Editing a nanobody against a halobacterial DUF3006 protein

The starting design was a 115-residue nanobody (VHH), and modelling found no reliable way to seat it on its target, a DUF3006 domain-containing protein from Halobacteria. Every structure and verdict here came from computation, with predicted interface quality standing in for measured affinity. Residues are numbered sequentially along each chain, not by an antibody scheme.

Target sequence (possibly one domain of the protein): MSDGTYTATVDRIEEGIAVCLLESEGEVIDERRLDAGELPDDCGEGTVLEIELRNDEVVALTPDRGESERRRERAQSRFDRLSRRPDEER

Starting nanobody: QVQLVESGGALVQPGGSLRLSCAASGFTLSFRSMRWYRQAPGKEREWVAGMRGIGGKISYEDSVKGRFTISRDDARNTVYLQMNSLKPEDTAVYYCNVFSNREYWGQGTQVTVSS

The two are predicted to dock like this:
């Protein structure tokens, strides 16, 4: 991967490993496996990070709390629309 | 090829001190999470101390706080565990653990604290 800053989502945390999916233009383009202990505070599964790469290595992690919140709100809004039609047949 | 080699384990008396080293090759320690674990006979391996690769935040298991110090020397590509005020309960094989896309472990070094 080229050096630079990438948007990433913490996809899952399993056995101390955080799997972060790097994104470009709404598409997953790569993956990084990080020690979960490296995650900034409040950055669990589903949160958004800005990841800085240098020589294909992660050298910095910054929470993107605004984008995390925007995605959370977007997902809740979609769920509310789909769920507002409860089962009409009983 | 990634390799971690621990050294410095020895037999010491209670109250003594040891410095463990973990020399890394095949990658640099910069920006890597590093941890020390230990395993006493018949027990599960337990975490002892860690250092974040990014930002360098250090943490310790409660029973070693104030007695053990983790550190690193980037120029020598080595992580250390300074162990002071050693107790018989600290007797274990000590393992270095470094994360670089996955966990890597050293072979372990034996620390024995006995009269």
């Amino acid at each position: 991967m080229s050096d630079g800053t990438y948007t990433a989502t913490v996809d899952r945390i399993e056995e101390g490993i955080a799997v972060c999916l790097l994104e470009s233009e709404g598409e997953v383009i790569d993956e990084r496996r990080l020690d979960a202990g490296e995650l900034p505070d409040d950055c669990g599964e589903g949160t958004v990070l800005e990841i800085e790469l240098r020589n294909d290595e992660v050298v910095a992690l910054t929470p993107d709390r605004g984008e995390s919140e925007r995605r959370r709100e977007r997902a809740q809004s979609r769920f509310d629309r789909l769920s507002r039609r409860p089962d009409e047949e009983r | 090829q990634v390799q971690l080699v621990e050294s410095g384990g020895a037999l010491v008396q209670p109250g003594g001190s040891l410095r463990l080293s973990c020399a890394a090759s095949g990658f640099t320690l910069s920006f890597r999470s590093m941890r020390w674990y230990r395993q006493a006979p018949g027990k599960e391996r337990e975490w002892v101390a860690g250092m974040r690769g990014i930002g360098g935040k250090i943490s310790y298991e409660d029973s070693v706080k104030g007695r053990f110090t983790i550190s690193r020397d980037d120029a020598r590509n080595t992580v250390y565990l300074q162990m002071n005020s050693l107790k018989p309960e600290d007797t274990a094989v000590y393992y270095c653990n470094v994360f670089s896309n996955r966990e890597y472990w050293g072979q372990g070094t034996q620390v024995t604290v006995s009269s």

Each variant was made from the current lead, meaning the best design up to that point, and compared with it. All edits are in the binder.

1. The edit I54→L changed a CDR2 residue that had no assignable contacts, since the starting design lacked a settled position. Its predicted effect on binding was about neutral. The variant was just as hard to place, so the comparison said little about this side chain. The starting design remained the current lead.

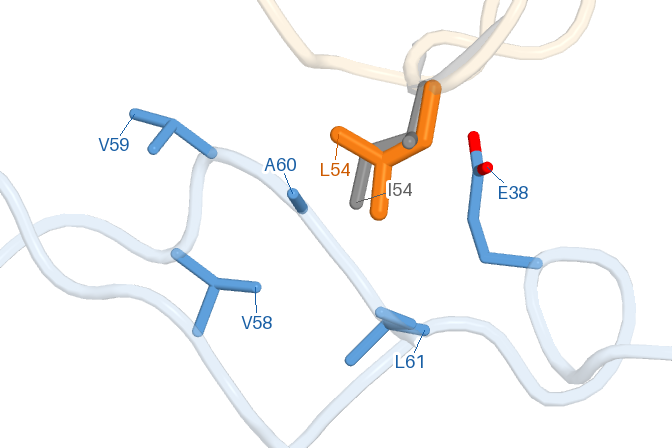
I54→L with target E38 and V58 to L61; in close-ups the old side chain is gray, the new one orange and the target's residues blue. Here and below, any dashes link polar atoms that lie close in one sampled model; only those that persist from model to model count as bonds in the text.

2. F31→G removed an aromatic ring from CDR1, again at a position with no known partners. Set against the current lead, the variant was predicted to bind less well. Neither design docked convincingly, so contacts could not explain the drop, though glycine generally offers less surface to bury and makes a loop floppier. F31 stayed.

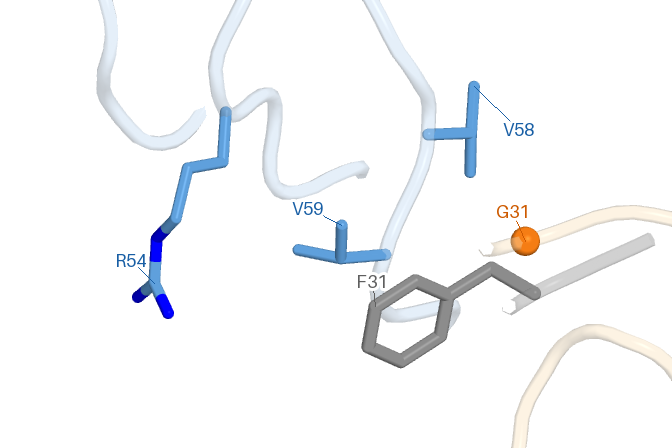
F31→G with target R54, V58 and V59.

3. R35→K exchanged one positive residue for another in CDR1, where the arginine had no dependable contacts. In the models, the edit appeared to boost binding. The nanobody now took a definite position, with K35 forming a salt bridge to target D35. Since the charge was unchanged, lysine's slimmer tip probably fitted where arginine's broad guanidinium group did not. This variant became the current lead.

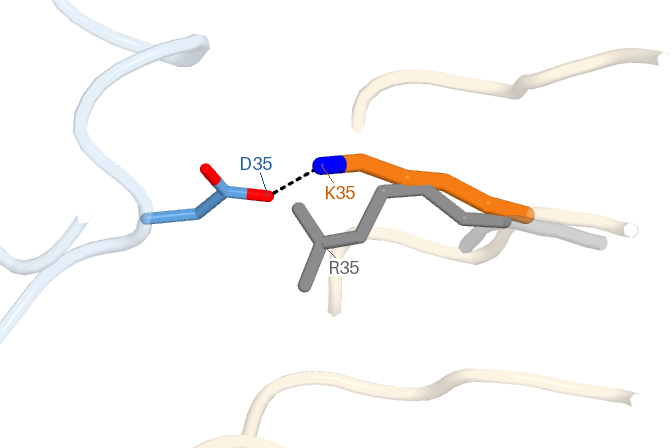
R35→K with target D35.

4. F99→L altered a CDR3 residue whose ring lay against target I17, R33, L34 and D35. The prediction was a far worse binder. No credible docked arrangement remained, which suggested that, in this version of the nanobody, the smaller leucine could not replace the ring's contact with the target's strands. The edit was not kept.

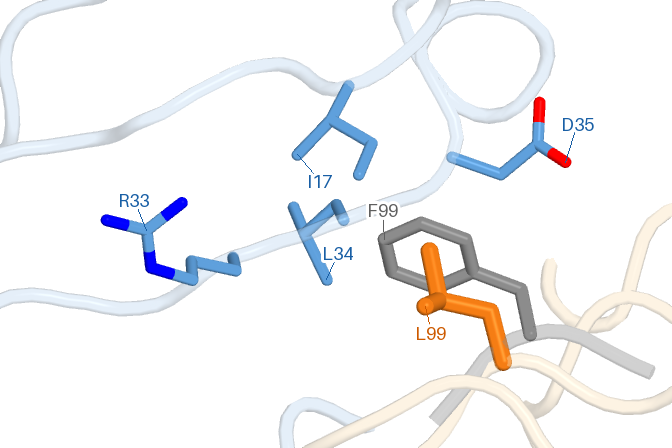
F99→L with target I17, R33, L34 and D35.

5. S33→T added a methyl group to a CDR1 serine that touched target D35 and hydrogen-bonded to it. The computed effect on binding was roughly neutral. T33 still rested on D35, but its hydrogen bond went to target E38 instead. Trading one acidic partner for another plausibly left the balance even, and the current lead kept its serine.

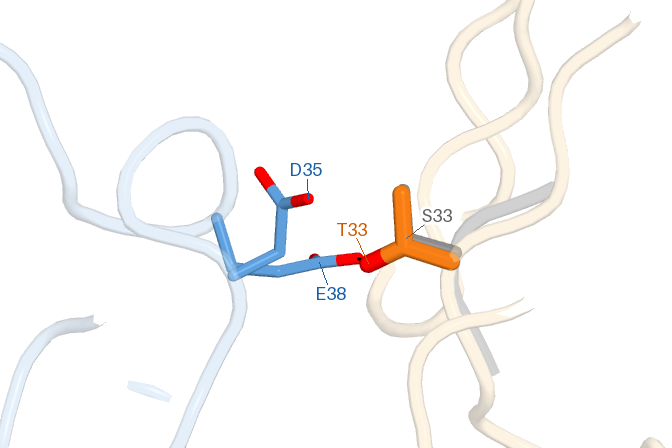
S33→T with target D35 and E38.

6. I54→L was tried again, now with K35 present. Here the isoleucine contacted target E38, V58, V59 and L61, and its backbone hydrogen-bonded to E38. Compared with the current lead, the variant's predicted binding was inferior, and it could no longer be placed reliably. Isoleucine branches nearer the backbone than leucine, and that shape may have mattered once there was a defined fit to disturb. I54 was retained.

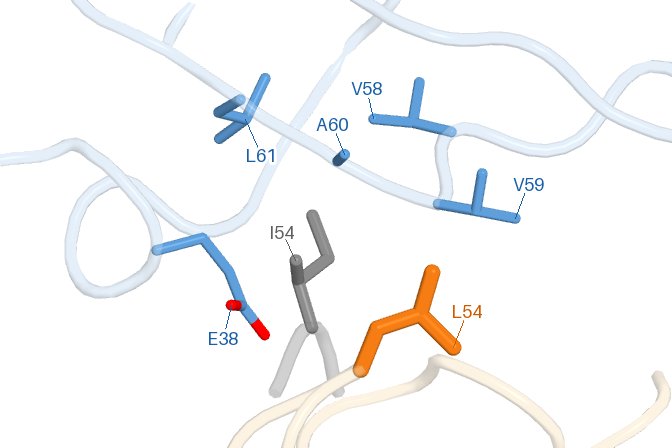
I54→L, laid onto the earlier design's pose, with target E38 and V58 to L61.

7. K35→N replaced the CDR1 lysine that paired with target D35. By the calculations, this appeared to compromise binding severely. The model no longer settled on a binding position. Asparagine is shorter and uncharged, so it cannot form the salt bridge. Taken with the earlier arginine, this suggested a need for both lysine's charge and its shape, and K35 stayed.

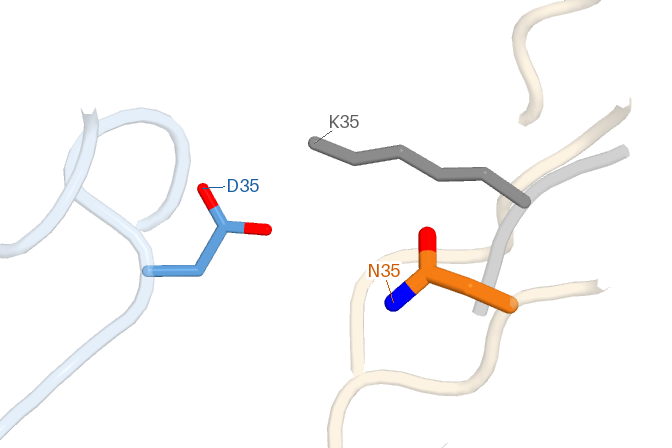
K35→N with target D35.

8. G53→S added a side chain to a CDR2 glycine whose backbone hydrogen-bonded to target E38, in a short helix. The result was a much worse predicted binder, with no trustworthy placement. Glycine permits close approaches and backbone angles that other residues resist, and either could explain why even serine was poorly tolerated. The edit was dropped.

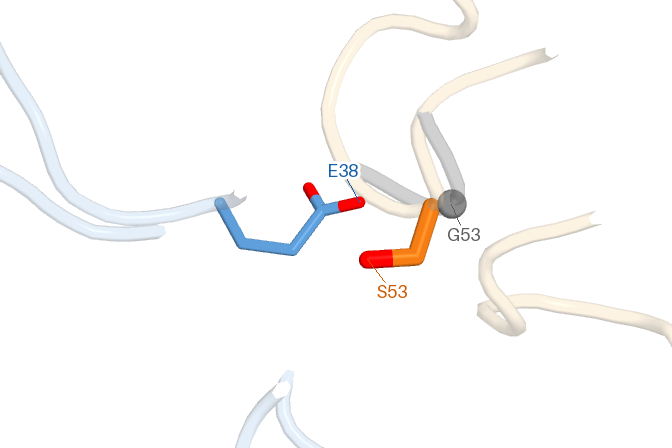
G53→S with target E38.

9. S33→A/G53→E changed the CDR1 serine that hydrogen-bonded to target D35 and the CDR2 glycine whose backbone bonded to target E38. The pair's modelled effect was strongly unfavorable for binding, and the docking became uncertain. Alanine lacks the hydroxyl, while glutamate would bring bulk and negative charge to an acidic patch. Either could have contributed, and neither was carried forward.

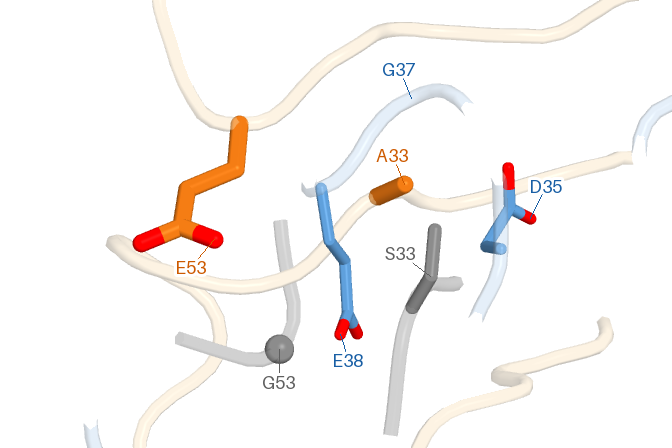
S33→A/G53→E with target D35, G37 and E38.

10. G55→N edited a CDR2 glycine that had no consistent contact with the target. Against the current lead, the variant's predicted binding was superior. N55 hydrogen-bonded to the backbone of target G37 and E38, and its own backbone also bonded to E38. Binder S33 gained a hydrogen bond to E38, while binder R52 gained a salt bridge to target D35 and rested against G37 instead of bonding to its backbone. Binder I54 lost touch with target V59 and L61. The richer polar network around the helix probably outweighed those losses, and this became the current lead.

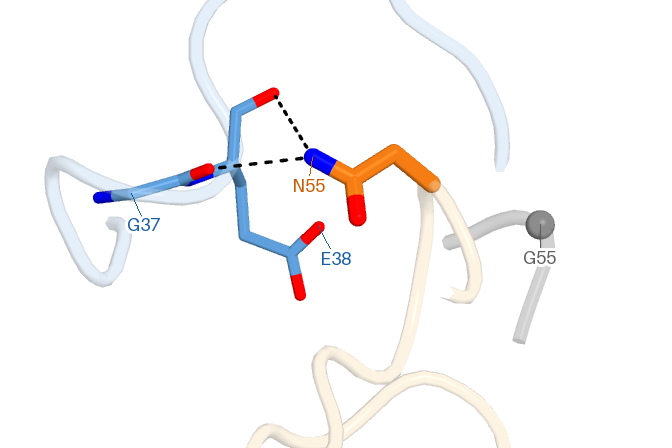
G55→N with target G37 and E38.

11. R32→K changed a CDR1 arginine that formed a salt bridge with target E57. According to the models, the edit appeared to improve binding. K32 made the same bridge, so the contacts did not account for the gain, although lysine may have reached the glutamate with less crowding. The variant took over as the current lead.

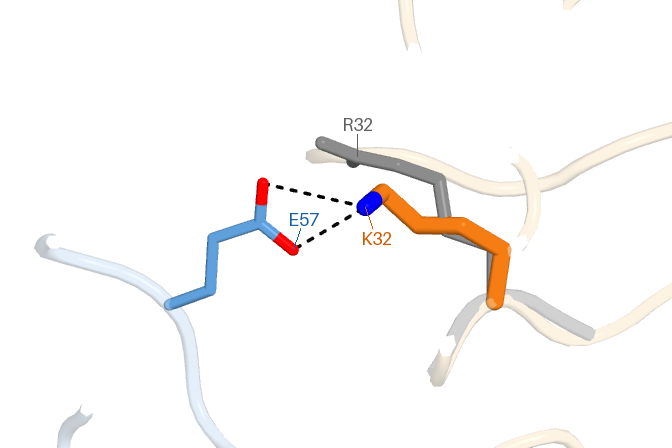
R32→K with target E57.

12. F99→L/N101→Q made two edits in CDR3, where F99 lay on target I17, R33 and L34, and N101 only grazed target R33. The prediction was a better binder. L99 contacted target I17, L34 and D35, while Q101 lay against target R32 and hydrogen-bonded to the backbone of target R33. Leucine had fared badly alone in variant 4, so the longer glutamine may have compensated for it. However, N55 and K32 had also arrived since then, and N101→Q was never tried alone, so the credit could not be divided. Both edits entered the current lead.

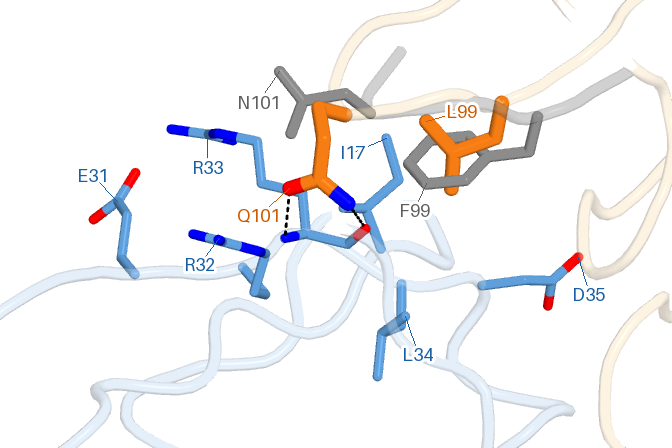
F99→L/N101→Q with target I17 and E31 to D35.

13. K32→Y/G53→H replaced the CDR1 lysine paired with target E57 and the CDR2 glycine bonded through its backbone to target E38. The predicted effect was highly unfavorable for binding. Y32 touched E57 without a salt bridge, while H53 kept the backbone bond. Binder I54 gained contact with target V59 as binder F31 lost it, and binder S33 lost its hydrogen bond to target D35. Lost charge and added bulk were both plausible causes, and neither edit was kept.

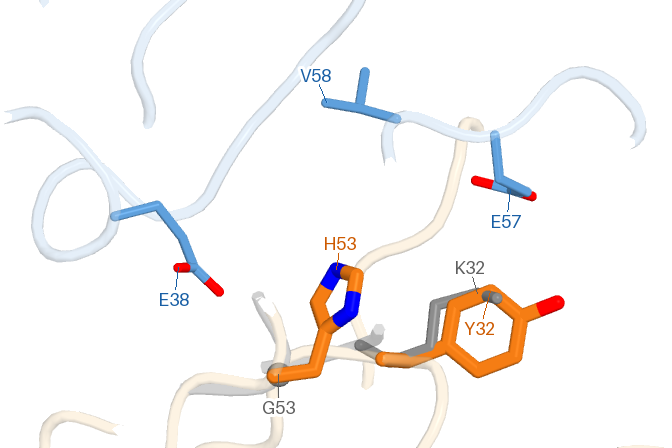
K32→Y/G53→H with target E38, E57 and V58.

14. I54→M changed the CDR2 isoleucine, which by now sat on target E38, V58 and A60 with a backbone hydrogen bond to E38. Set beside the current lead, the variant was computed to bind far less well. M54 kept all those contacts and added target V59 and L61, so touching more residues was no guarantee of a better fit. As with leucine, losing isoleucine's compact, stiff shape may have been the cost. I54 stayed.

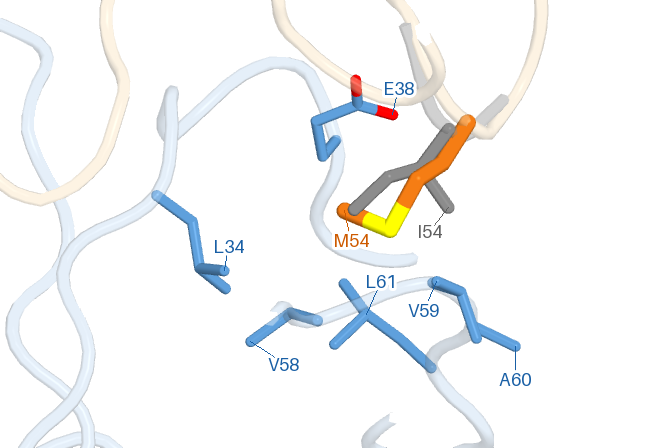
I54→M with target L34, E38 and V58 to L61.

15. L99→W enlarged the CDR3 residue lying against target I17, L34 and D35. In the predictions, this appeared to weaken binding. W99 kept I17 and L34, left D35, and both touched target R33 and hydrogen-bonded to its backbone. Phenylalanine had worked here earlier, so the likelier problem was tryptophan's greater size rather than aromatic character. The current lead kept L99.

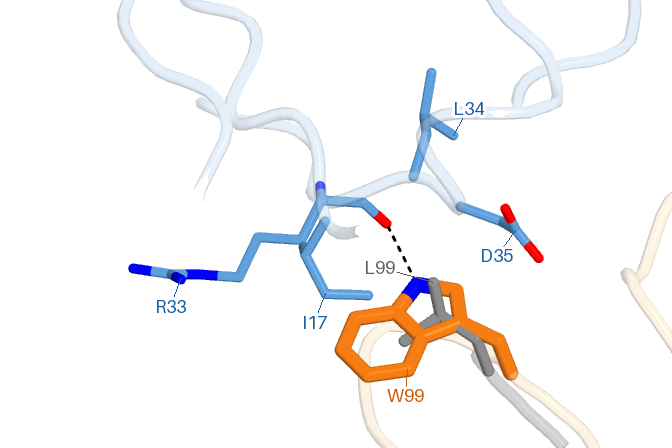
L99→W with target I17, R33, L34 and D35.

16. K32→R restored the original CDR1 arginine in place of the lysine bridging to target E57. The outcome was a worse predicted binder. The arginine kept the bridge and also pressed against E57, while binder I54 picked up target V59. These contacts did not explain the loss, but the result agreed with variant 11, and lysine was retained.

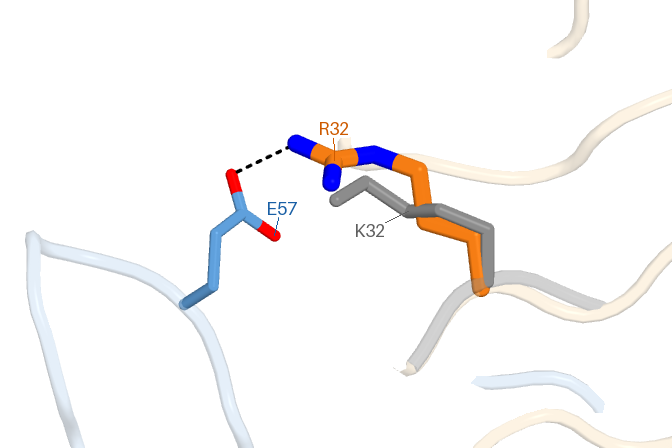
K32→R with target E57.

17. I54→W put a large ring in place of the CDR2 isoleucine that contacted target E38, V58 and A60. Its computed effect was very unfavorable for binding. The nanobody lost its well-defined position, probably because tryptophan was too bulky for a site between helix and strand that suited isoleucine's shape. The edit was discarded.

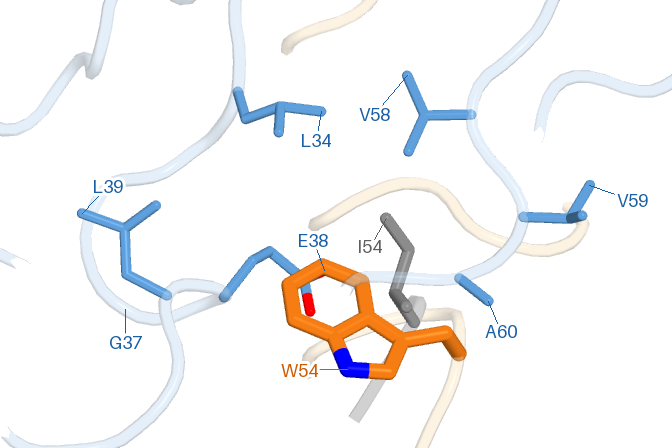
I54→W, laid onto the earlier design's pose, with target L34, G37 to L39 and V58 to A60.

The best design overall was variant 12, carrying R32→K/R35→K/G55→N/F99→L/N101→Q. It was predicted to bind far better than the start, although its modelled interface was only moderately certain.

Final nanobody: QVQLVESGGALVQPGGSLRLSCAASGFTLSFKSMKWYRQAPGKEREWVAGMRGINGKISYEDSVKGRFTISRDDARNTVYLQMNSLKPEDTAVYYCNVLSQREYWGQGTQVTVSS

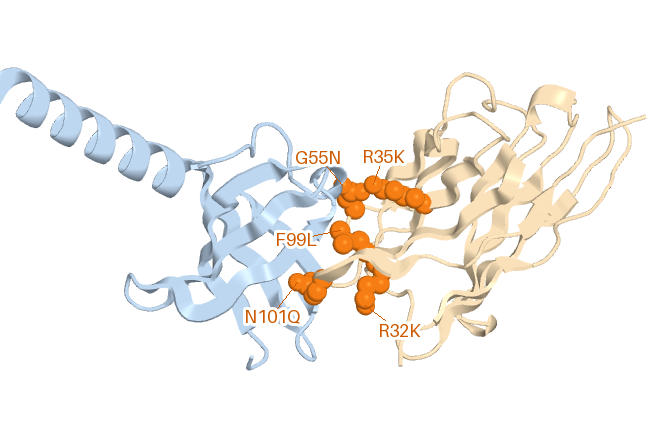
The whole final complex, with the target pale blue, the binder pale orange and the side chains that differ from the start as orange spheres.

The predictions favored a binder that met this target's acidic residues with well-placed positive charges. Binder K35 and R52 paired with target D35, and binder K32 with target E57, with lysine preferred to arginine at both 32 and 35. Binder S33 hydrogen-bonded to target D35 and E38, and threonine had served about as well in an earlier design.

At the target's G37 and E38 helix, the models favored glycine at binder position 53, isoleucine at 54 and a hydrogen-bonding asparagine at 55. Nonpolar contact came from binder I54 on target V58 and A60, and binder F31 on target V59. In CDR3 they favored leucine at 99, against target I17, L34 and D35, together with glutamine at 101 reaching the backbone of target R33. Binder E103 also touched I17 but was never varied.

The changes the predictions argued against were removing the charge at binder position 35, adding a side chain at 53, replacing I54 with leucine, methionine or tryptophan, and placing tryptophan at 99. Stripping the ring from F31 also looked unfavorable, on weaker evidence, and leucine at 99 was supported only alongside the other retained edits.